Mutating a minibinder against a TetR family regulator

The target was a TetR family transcriptional regulator from Bacillales, possibly just one domain of it. All structures and binding outcomes here are computational predictions, not experimental measurements.

Target sequence: MQAAIRTLDEIGYARASLAQIAKRAGISTALISYHFADKLDLMNHLLINLLQSTSRYVTERVNREQTPEQKLNAFIRASLEYLRDHPDRSIALIEIIFHARTPDNVPYYRMDDEDEDPLLQLLRNILREGQQQGVFGDFHPDAMAHFIQGAINEYMLDNSMARRLDLDTYSDELIRIVNRAVKKNSRG

Starting binder sequence: MTEAEYRRMEALIDAYDEARNAGDREALERLEAIVQAYLRRSDGSPKFRRNLTMLLFLVERMLQ

A model of the two together, with the target as the first chain:
């Protein structure tokens, strides 16, 4: 999987081949062809692996925390840390989304993706838990989850912002802003 | 996405592939400007805008 990620990052989807991936993995073309029927088969497996790896990384760090506030902070920080530590995975994911096709021959970027994103679902659940416990205020949890995810994605997808504002600073500011937005409103 | 948005997105992805494969920095800079112009508009489906944002990420990484 790592060799496929490097291949996509270095030469893009169109030039990536089982032979190019095997070369970077230090294995024979015959061996990689034994495990994967073709380029599309390999890329579909890689897509699933990339999505699961991101989800697992964030979920594990959220689940280490006890309170909804701590879980929310862990969600934000882990999401941004994963993007910082694995920018090649982000490139590989987008290359697959734009060029690979489902078994029904539909490009992934054309698919209706109204199916629930597991990370967006986790974020909604954190927000609802905090509301049920009375530590978070009265807001629409689905809308808030989208706002927070949008802010996380903006750092990943806006290269000019990443050049001007390091990840730790952005993470701290986003956490500060979000905590103020979700906090139960008690006028003191 | 509308069918027109799909066709537009397909053309933009093809342009990215051609520019990347040719090492054509000027084509990538033109594509960056086109995608940014689309993103500054307030119209377009949310899916189309998300795809444009992802494409901009790829283009800008190539221009680094």
């Amino acid at each position: 999987m790592q060799a496929a990620i490097r291949t996509l990052d270095e030469i893009g989807y169109a030039r990536a081949s089982l032979a190019q991936i095997a070369k970077r993995a230090g294995i024979s073309t015959a061996l990689i062809s034994y495990h994967f029927a073709d380029k599309l088969d390999l890329m579909n497996h890689l897509l699933i692996n990339l999505l699961q790896s991101t989800s697992r990384y964030v979920t594990e760090r959220v689940n280490r925390e006890q309170t909804p506030e701590q879980k929310l902070n862990a969600f934000i920080r882990a999401s941004l840390e994963y993007l910082r530590d694995h920018p090649d995975r982000s490139i590989a994911l987008i290359e697959i989304i734009f060029h690979a096709r489902t078994p029904d021959n539909v490009p992934y970027y054309r698919m209706d993706d109204e199916d629930e994103d597991p990370l967006l679902q986790l974020l909604r659940n954190i927000l609802r838990e905090g509301q049920q416990q009375g530590v978070f205020g009265d807001f629409h949890p689905d809308a808030m989850a989208h706002f927070i995810q949008g802010a996380i994605n903006e750092y990943m997808l806006d290269n000019s912002m990443a050049r001007r504002l390091d990840l730790d600073t952005y993470s701290d500011e986003l956490i500060r802003i979000v905590n103020r937005a979700v906090k139960k409103n008690s006028r003191g | 996405m509308t069918e027109a948005e799909y066709r537009r997105m397909e053309a933009l992805i093809d342009a990215y592939d051609e520019a990347r494969n040719a090492g054509d920095r000027e084509a990538l800079e033109r594509l960056e400007a086109i995608v940014q112009a689309y993103l500054r508009r307030s119209d377009g489906s949310p899916k189309f805008r998300r795809n444009l944002t992802m494409l901009l990420f790829l283009v800008e990484r190539m221009l680094q």

The 64-residue binder met the target with its first and third helices. On helix 1, M9 and I13 lay against target F98 and Y109, while E3 and R20 formed salt bridges with target R110 and E95. On helix 3, M54, L55, F57 and L58 covered a hydrophobic patch that included target I91, I94 and F98, and R61 paired with target D9. Each round mutated the baseline, the best design up to that point.

Round 1. E60D and M62R, both on helix 3, made the modelled interaction stronger. M62 had lacked a lasting partner, whereas R62 formed a salt bridge with target D9 and hydrogen-bonded to its backbone. D60 settled against target N159, which E60 had only grazed. A positive charge beside an acidic residue is the likelier source of the gain, though neither mutation was tested alone. Both entered the baseline.

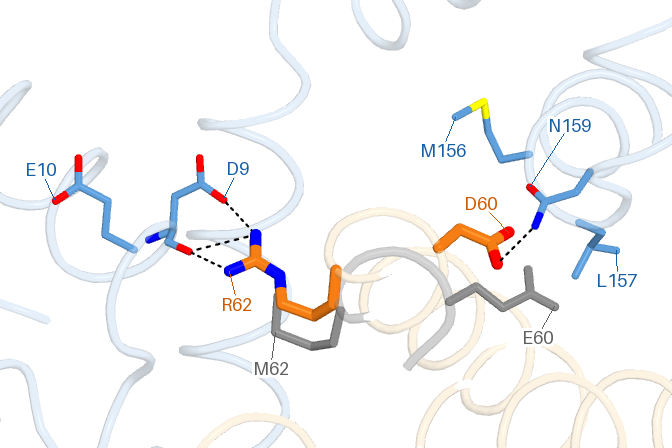
E60D and M62R near target D9, E10 and N159, with old side chains gray, new ones orange and target residues blue. In every panel, a dashed line is a polar contact in that particular model; the text counts only contacts that most of the models share.

Round 2. With Y6F, R20V and T53K, predicted binding was stronger. F6, on helix 1, kept the tyrosine's contacts with target Y109 and R110 and added P107, a good partner for a nonpolar ring. K53, on helix 3, stayed against target L157 and reached E154 for a salt bridge. V20 gave up the arginine's contacts with target I11 and E95, but binder R62 switched its salt bridge from D9 to E95 and also bonded to the target L8 backbone. All three mutations were kept.

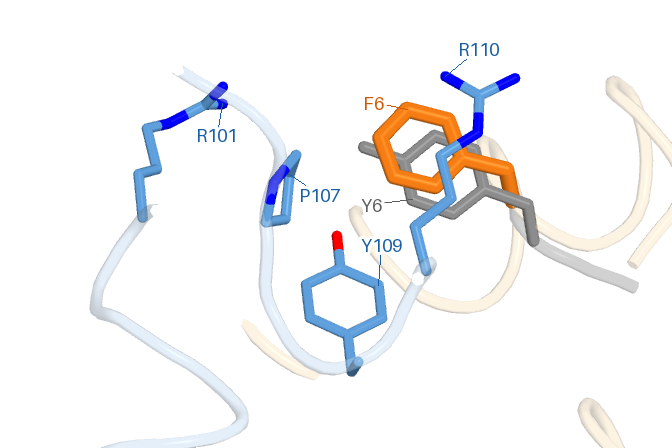
Y6F beside target P107, Y109 and R110.

Round 3. N21I, V35I and G44I left predicted binding about the same. At the end of helix 1, I21 rested on target R15, which the asparagine had only brushed. Position 35 in helix 2 and position 44 in a loop had no regular target contact before or after. The extra hydrophobic bulk apparently added little, and the baseline stood.

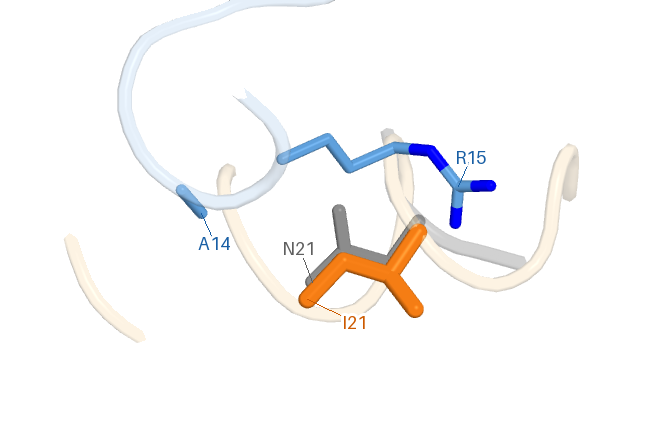
N21I next to target A14 and R15.

Round 4. F6M, E10F and R62K made the modelled interaction much weaker. M6 retained target R110 but lost P107 and Y109, and binder E3 lost its bridge to R110. F10, like the glutamate before it, only skimmed target Y109. K62 bonded to the backbone of target D9 and E10 but no longer paired with E95, suggesting that positive charge alone could not replace arginine's reach. The set was discarded.

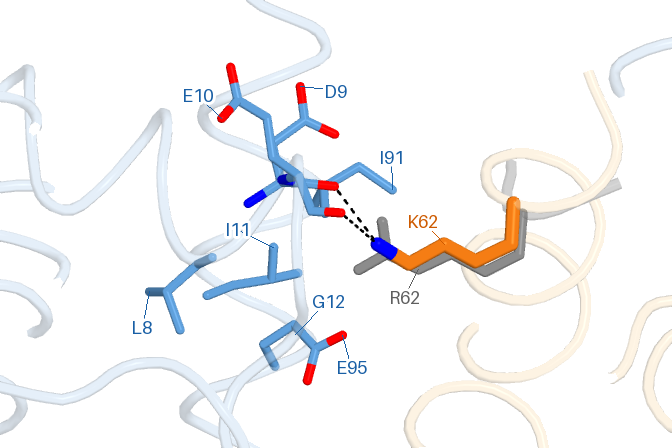
R62K with target L8, D9, E10 and E95.

Round 5. The combination of N21I, E26A and R61H was more likely to bind, by the model. H61 stayed against target I91 and exchanged the arginine's salt bridge with D9 for hydrogen bonds to that residue's side chain and backbone. I21 now leaned on target A14, while position 26 in helix 2 remained out of contact. Since N21I had brought no gain in round 3, the compact histidine is the most plausible contributor. All three joined the baseline.

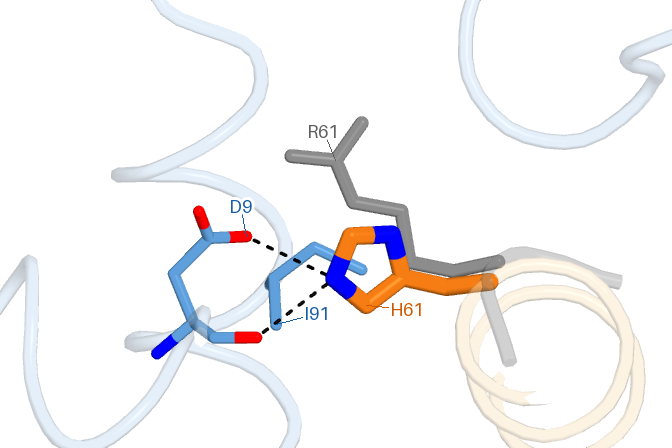
R61H beside target D9 and I91.

Round 6. R8T, S45T and K53T were computed to be roughly neutral. Positions 8 and 45 engaged the target neither before nor after. Restoring T53 swapped the salt bridge with target E154 for contact with L157, so that bridge was probably not essential to the gain in round 2. The baseline was unchanged.

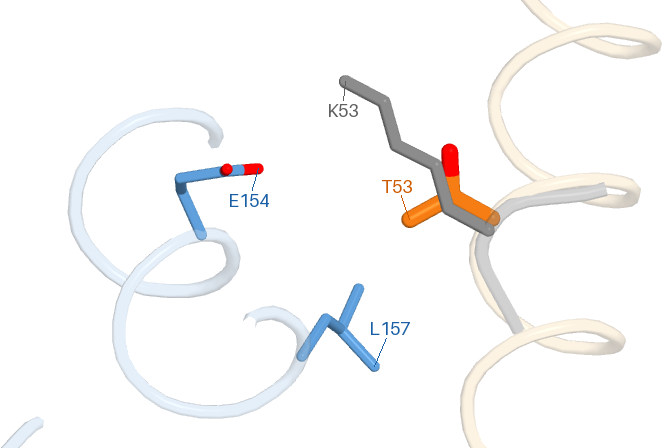
K53T near target E154 and L157.

Round 7. Predicted binding was far weaker after L58G and R62M. L58 had nestled among target I91, I94, E95 and F98, and glycine, which has no side chain and tends to destabilize helices, lost that packing. M62 could replace neither the arginine's backbone hydrogen bonds nor its bridge to target E95. Either loss could have been costly, and neither mutation was kept.

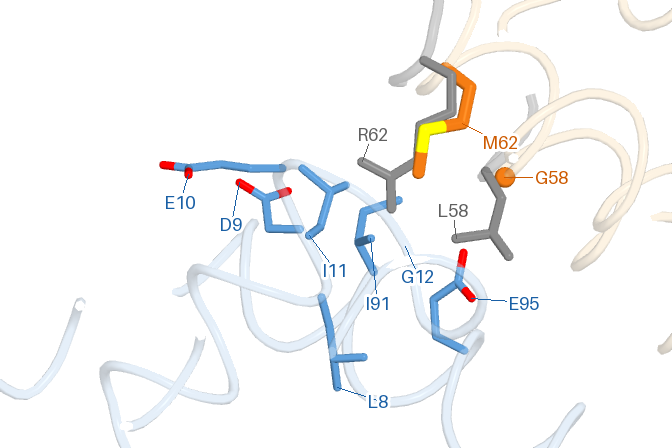
R62M and L58G with target L8, D9, I91 and E95.

Round 8. F6Y, M54E and L58F were computed to be strongly unfavorable. The model could not place the binder reliably, so there were no new contacts to interpret. M54 had lain on target I94 and F98, a poor setting for a charge, and phenylalanine may have crowded the space L58 filled. Tyrosine at position 6 had been tolerated in the starting design and is a less likely culprit. The baseline stayed.

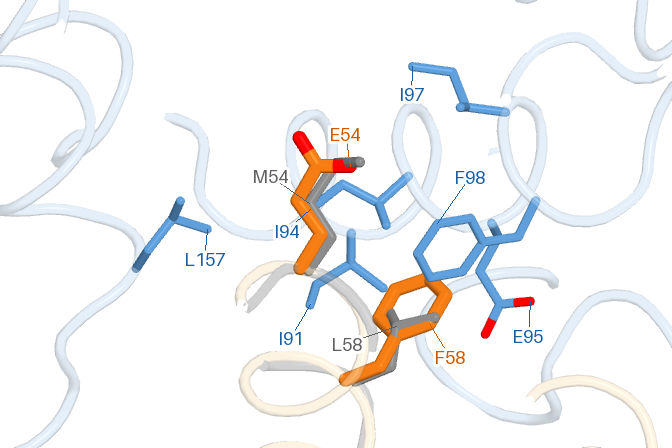
L58F and M54E with target I91, I94 and F98.

Round 9. I21W, D60Y and R62Q weakened the modelled interaction. W21 shifted from target A14 to R15, and Y60 lay against target N159, which the aspartate had only grazed in the baseline. Neutral, shorter Q62 lost the arginine's links to target L8, D9 and E95. The new aromatic contacts seemingly could not compensate, and the set was dropped.

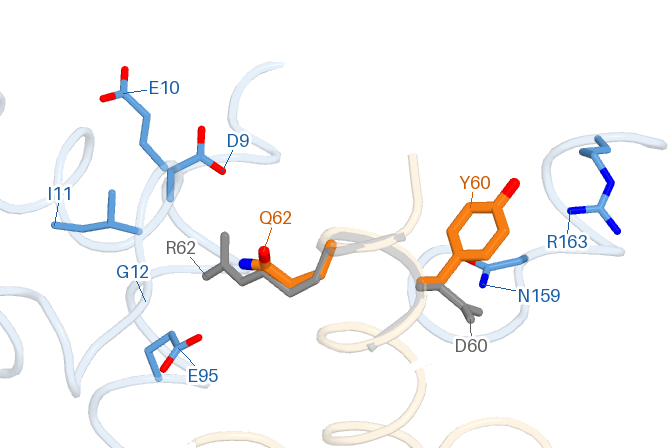
R62Q and D60Y near target D9, E95 and N159.

Round 10. With M54I, L58N and H61Y, the design was much less likely to bind, by the model. I54 kept target I94 and F98 and added L157. N58 still met target I91 and I94 but lost E95 and F98, placing a polar amide on a greasy surface. Y61 kept a hydrogen bond to target D9, though not the one to its backbone. N58 is a reasonable suspect, but the effects could not be separated. None was retained.

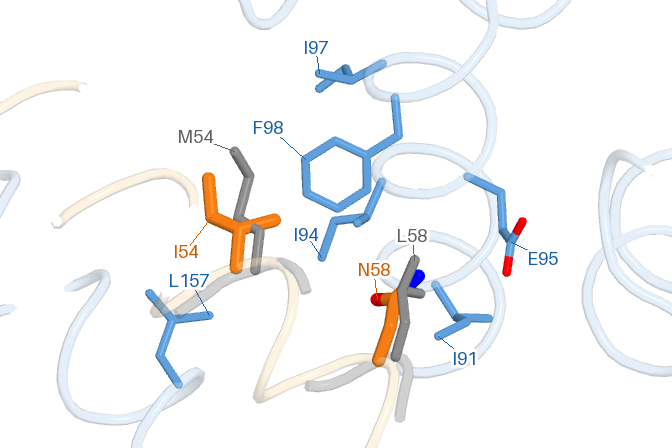
L58N and M54I with target I91, I94, F98 and L157.

Round 11. E3D, K47N and F57Q made little difference to predicted binding. D3 preserved the salt bridge with target R110, and position 47 on helix 3 moved its hydrogen bond from the backbone of target M111 to that of R110. Q57 traded the ring's contacts with target I91, I94, M156 and L157 for a hydrogen bond to the M156 backbone. Despite its broad footprint, the ring appeared replaceable. The baseline remained.

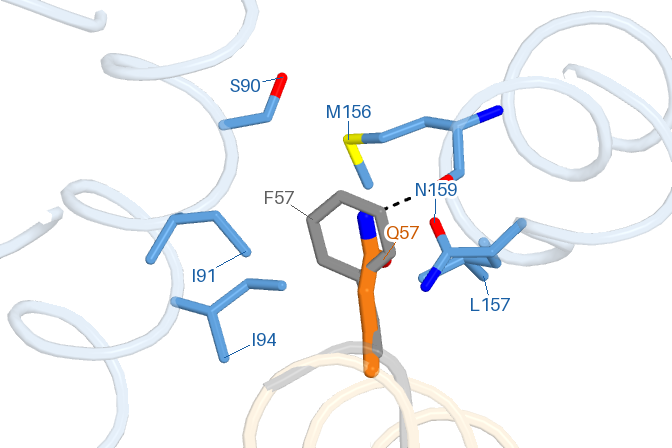
F57Q among target I91, I94, M156 and L157.

Round 12. The modelled interaction was essentially unchanged by A15R, S42T and G44I. Neither position 15 on helix 1 nor loop positions 42 and 44 held on to the target, with old or new side chains. That probably explains the indifference, and the mutations were left behind.

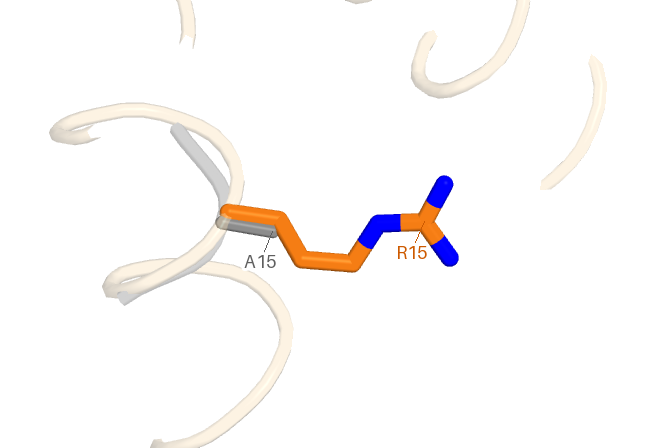
A15R, with no target residue close enough to be drawn.

Round 13. I13F and D60P sharply weakened predicted binding. F13 kept the isoleucine's contacts with target F98 and H99 but lost Y109, and P60 lost the slight contact with target N159. Proline lacks the backbone NH that a helix needs, so it may have distorted helix 3 just ahead of H61 and R62. The contacts alone did not account for so large a drop. Both mutations were rejected.

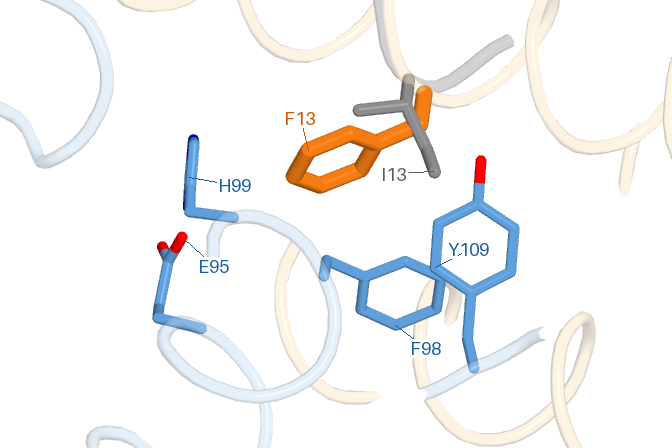
I13F beside target F98, H99 and Y109.

Round 14. E3L and F57M left the design about as likely to bind, by the model. L3 gave up the salt bridge and only brushed target R110. M57 kept target I91, I94 and M156 while releasing L157, which binder K53 picked up. Neither the charge at position 3 nor the ring at 57 seemed necessary. The baseline was retained.

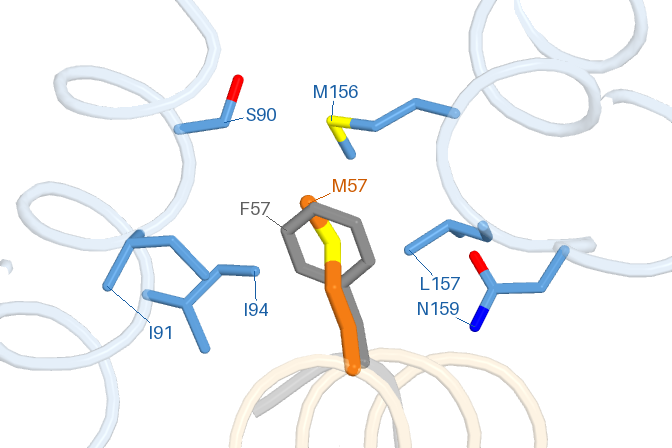
F57M with target I91, I94, M156 and L157.

Round 15. E3Q and N51G were computed to be unfavorable. Q3 replaced the salt bridge to target R110 with a hydrogen bond. N51, on helix 3, had rested on target F98 and Y109 and bonded to the Y109 backbone, whereas glycine kept only a faint contact with F98. Because position 3 had tolerated aspartate and leucine, N51G was the likelier cause. The pair was set aside.

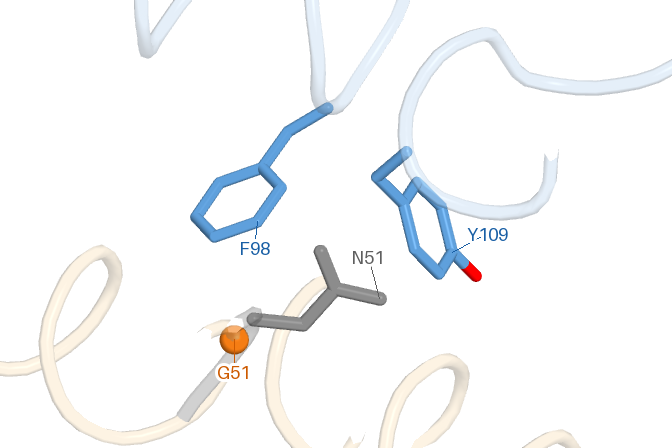
N51G next to target F98 and Y109.

Round 16. Predicted binding fell with M1E and R62H. The terminal methionine had lain against target Y109 and R110, while glutamate merely grazed R110. H62 hovered near target D9 and E95 without the arginine's hydrogen bonds or salt bridge, probably because histidine is shorter and mostly uncharged. Neither mutation was carried forward.

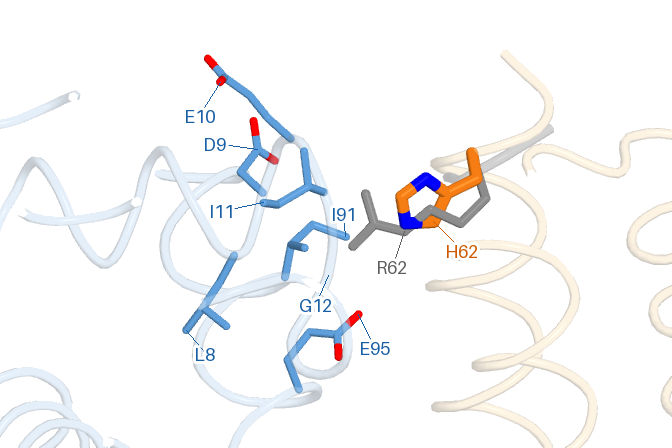
R62H near target L8, D9 and E95.

Round 17. M9W, M54Y and H61Y left the modelled interaction far weaker. W9 kept target F98 and Y109. Y54 added target M156, L157 and a hydrogen bond to N153, while Y61 again lost the bond to the target D9 backbone. Nearby, binder M1, F6 and I13 lost target Y109, P107 and H99, respectively, hinting that the larger rings disturbed the seating of helix 1. The set was discarded.

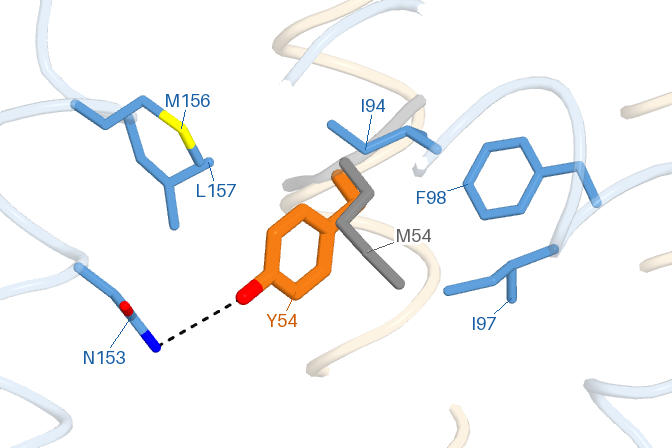
M54Y among target I94, F98, N153, M156 and L157.

The best design overall came from round 5 and carried Y6F, R20V, N21I, E26A, T53K, E60D, R61H and M62R. Its predicted binding was far stronger than that of the starting design, and the model was confident of its interface.

Final binder sequence: MTEAEFRRMEALIDAYDEAVIAGDRAALERLEAIVQAYLRRSDGSPKFRRNLKMLLFLVDHRLQ

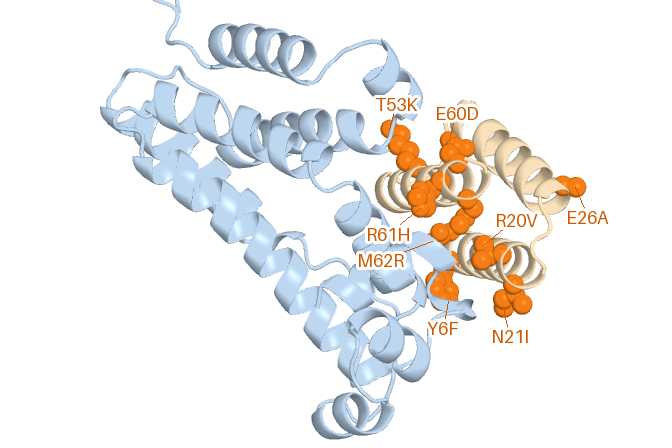
The final complex, with the target pale blue, the binder pale orange and side chains that differ from the start as orange spheres.

The predictions favor a binder that covers target I91, I94 and F98 with moderately sized hydrophobic side chains, namely M54 and L58. Along the target surface around Y109, they favor F6, M9 and I13, with N51 bonding to the target backbone. At the acidic site formed by target D9 and E95, they favor H61 and a long, positive R62. Positions 3, 53 and 57 appear more permissive, and positions away from the interface offered no evident gain.

Since mutations always came in groups, each preference is an inference. Even so, the predictions argue against replacing M54, L58 or R62, against larger rings at 9, 13 or 61, and against putting glycine or proline into helix 3.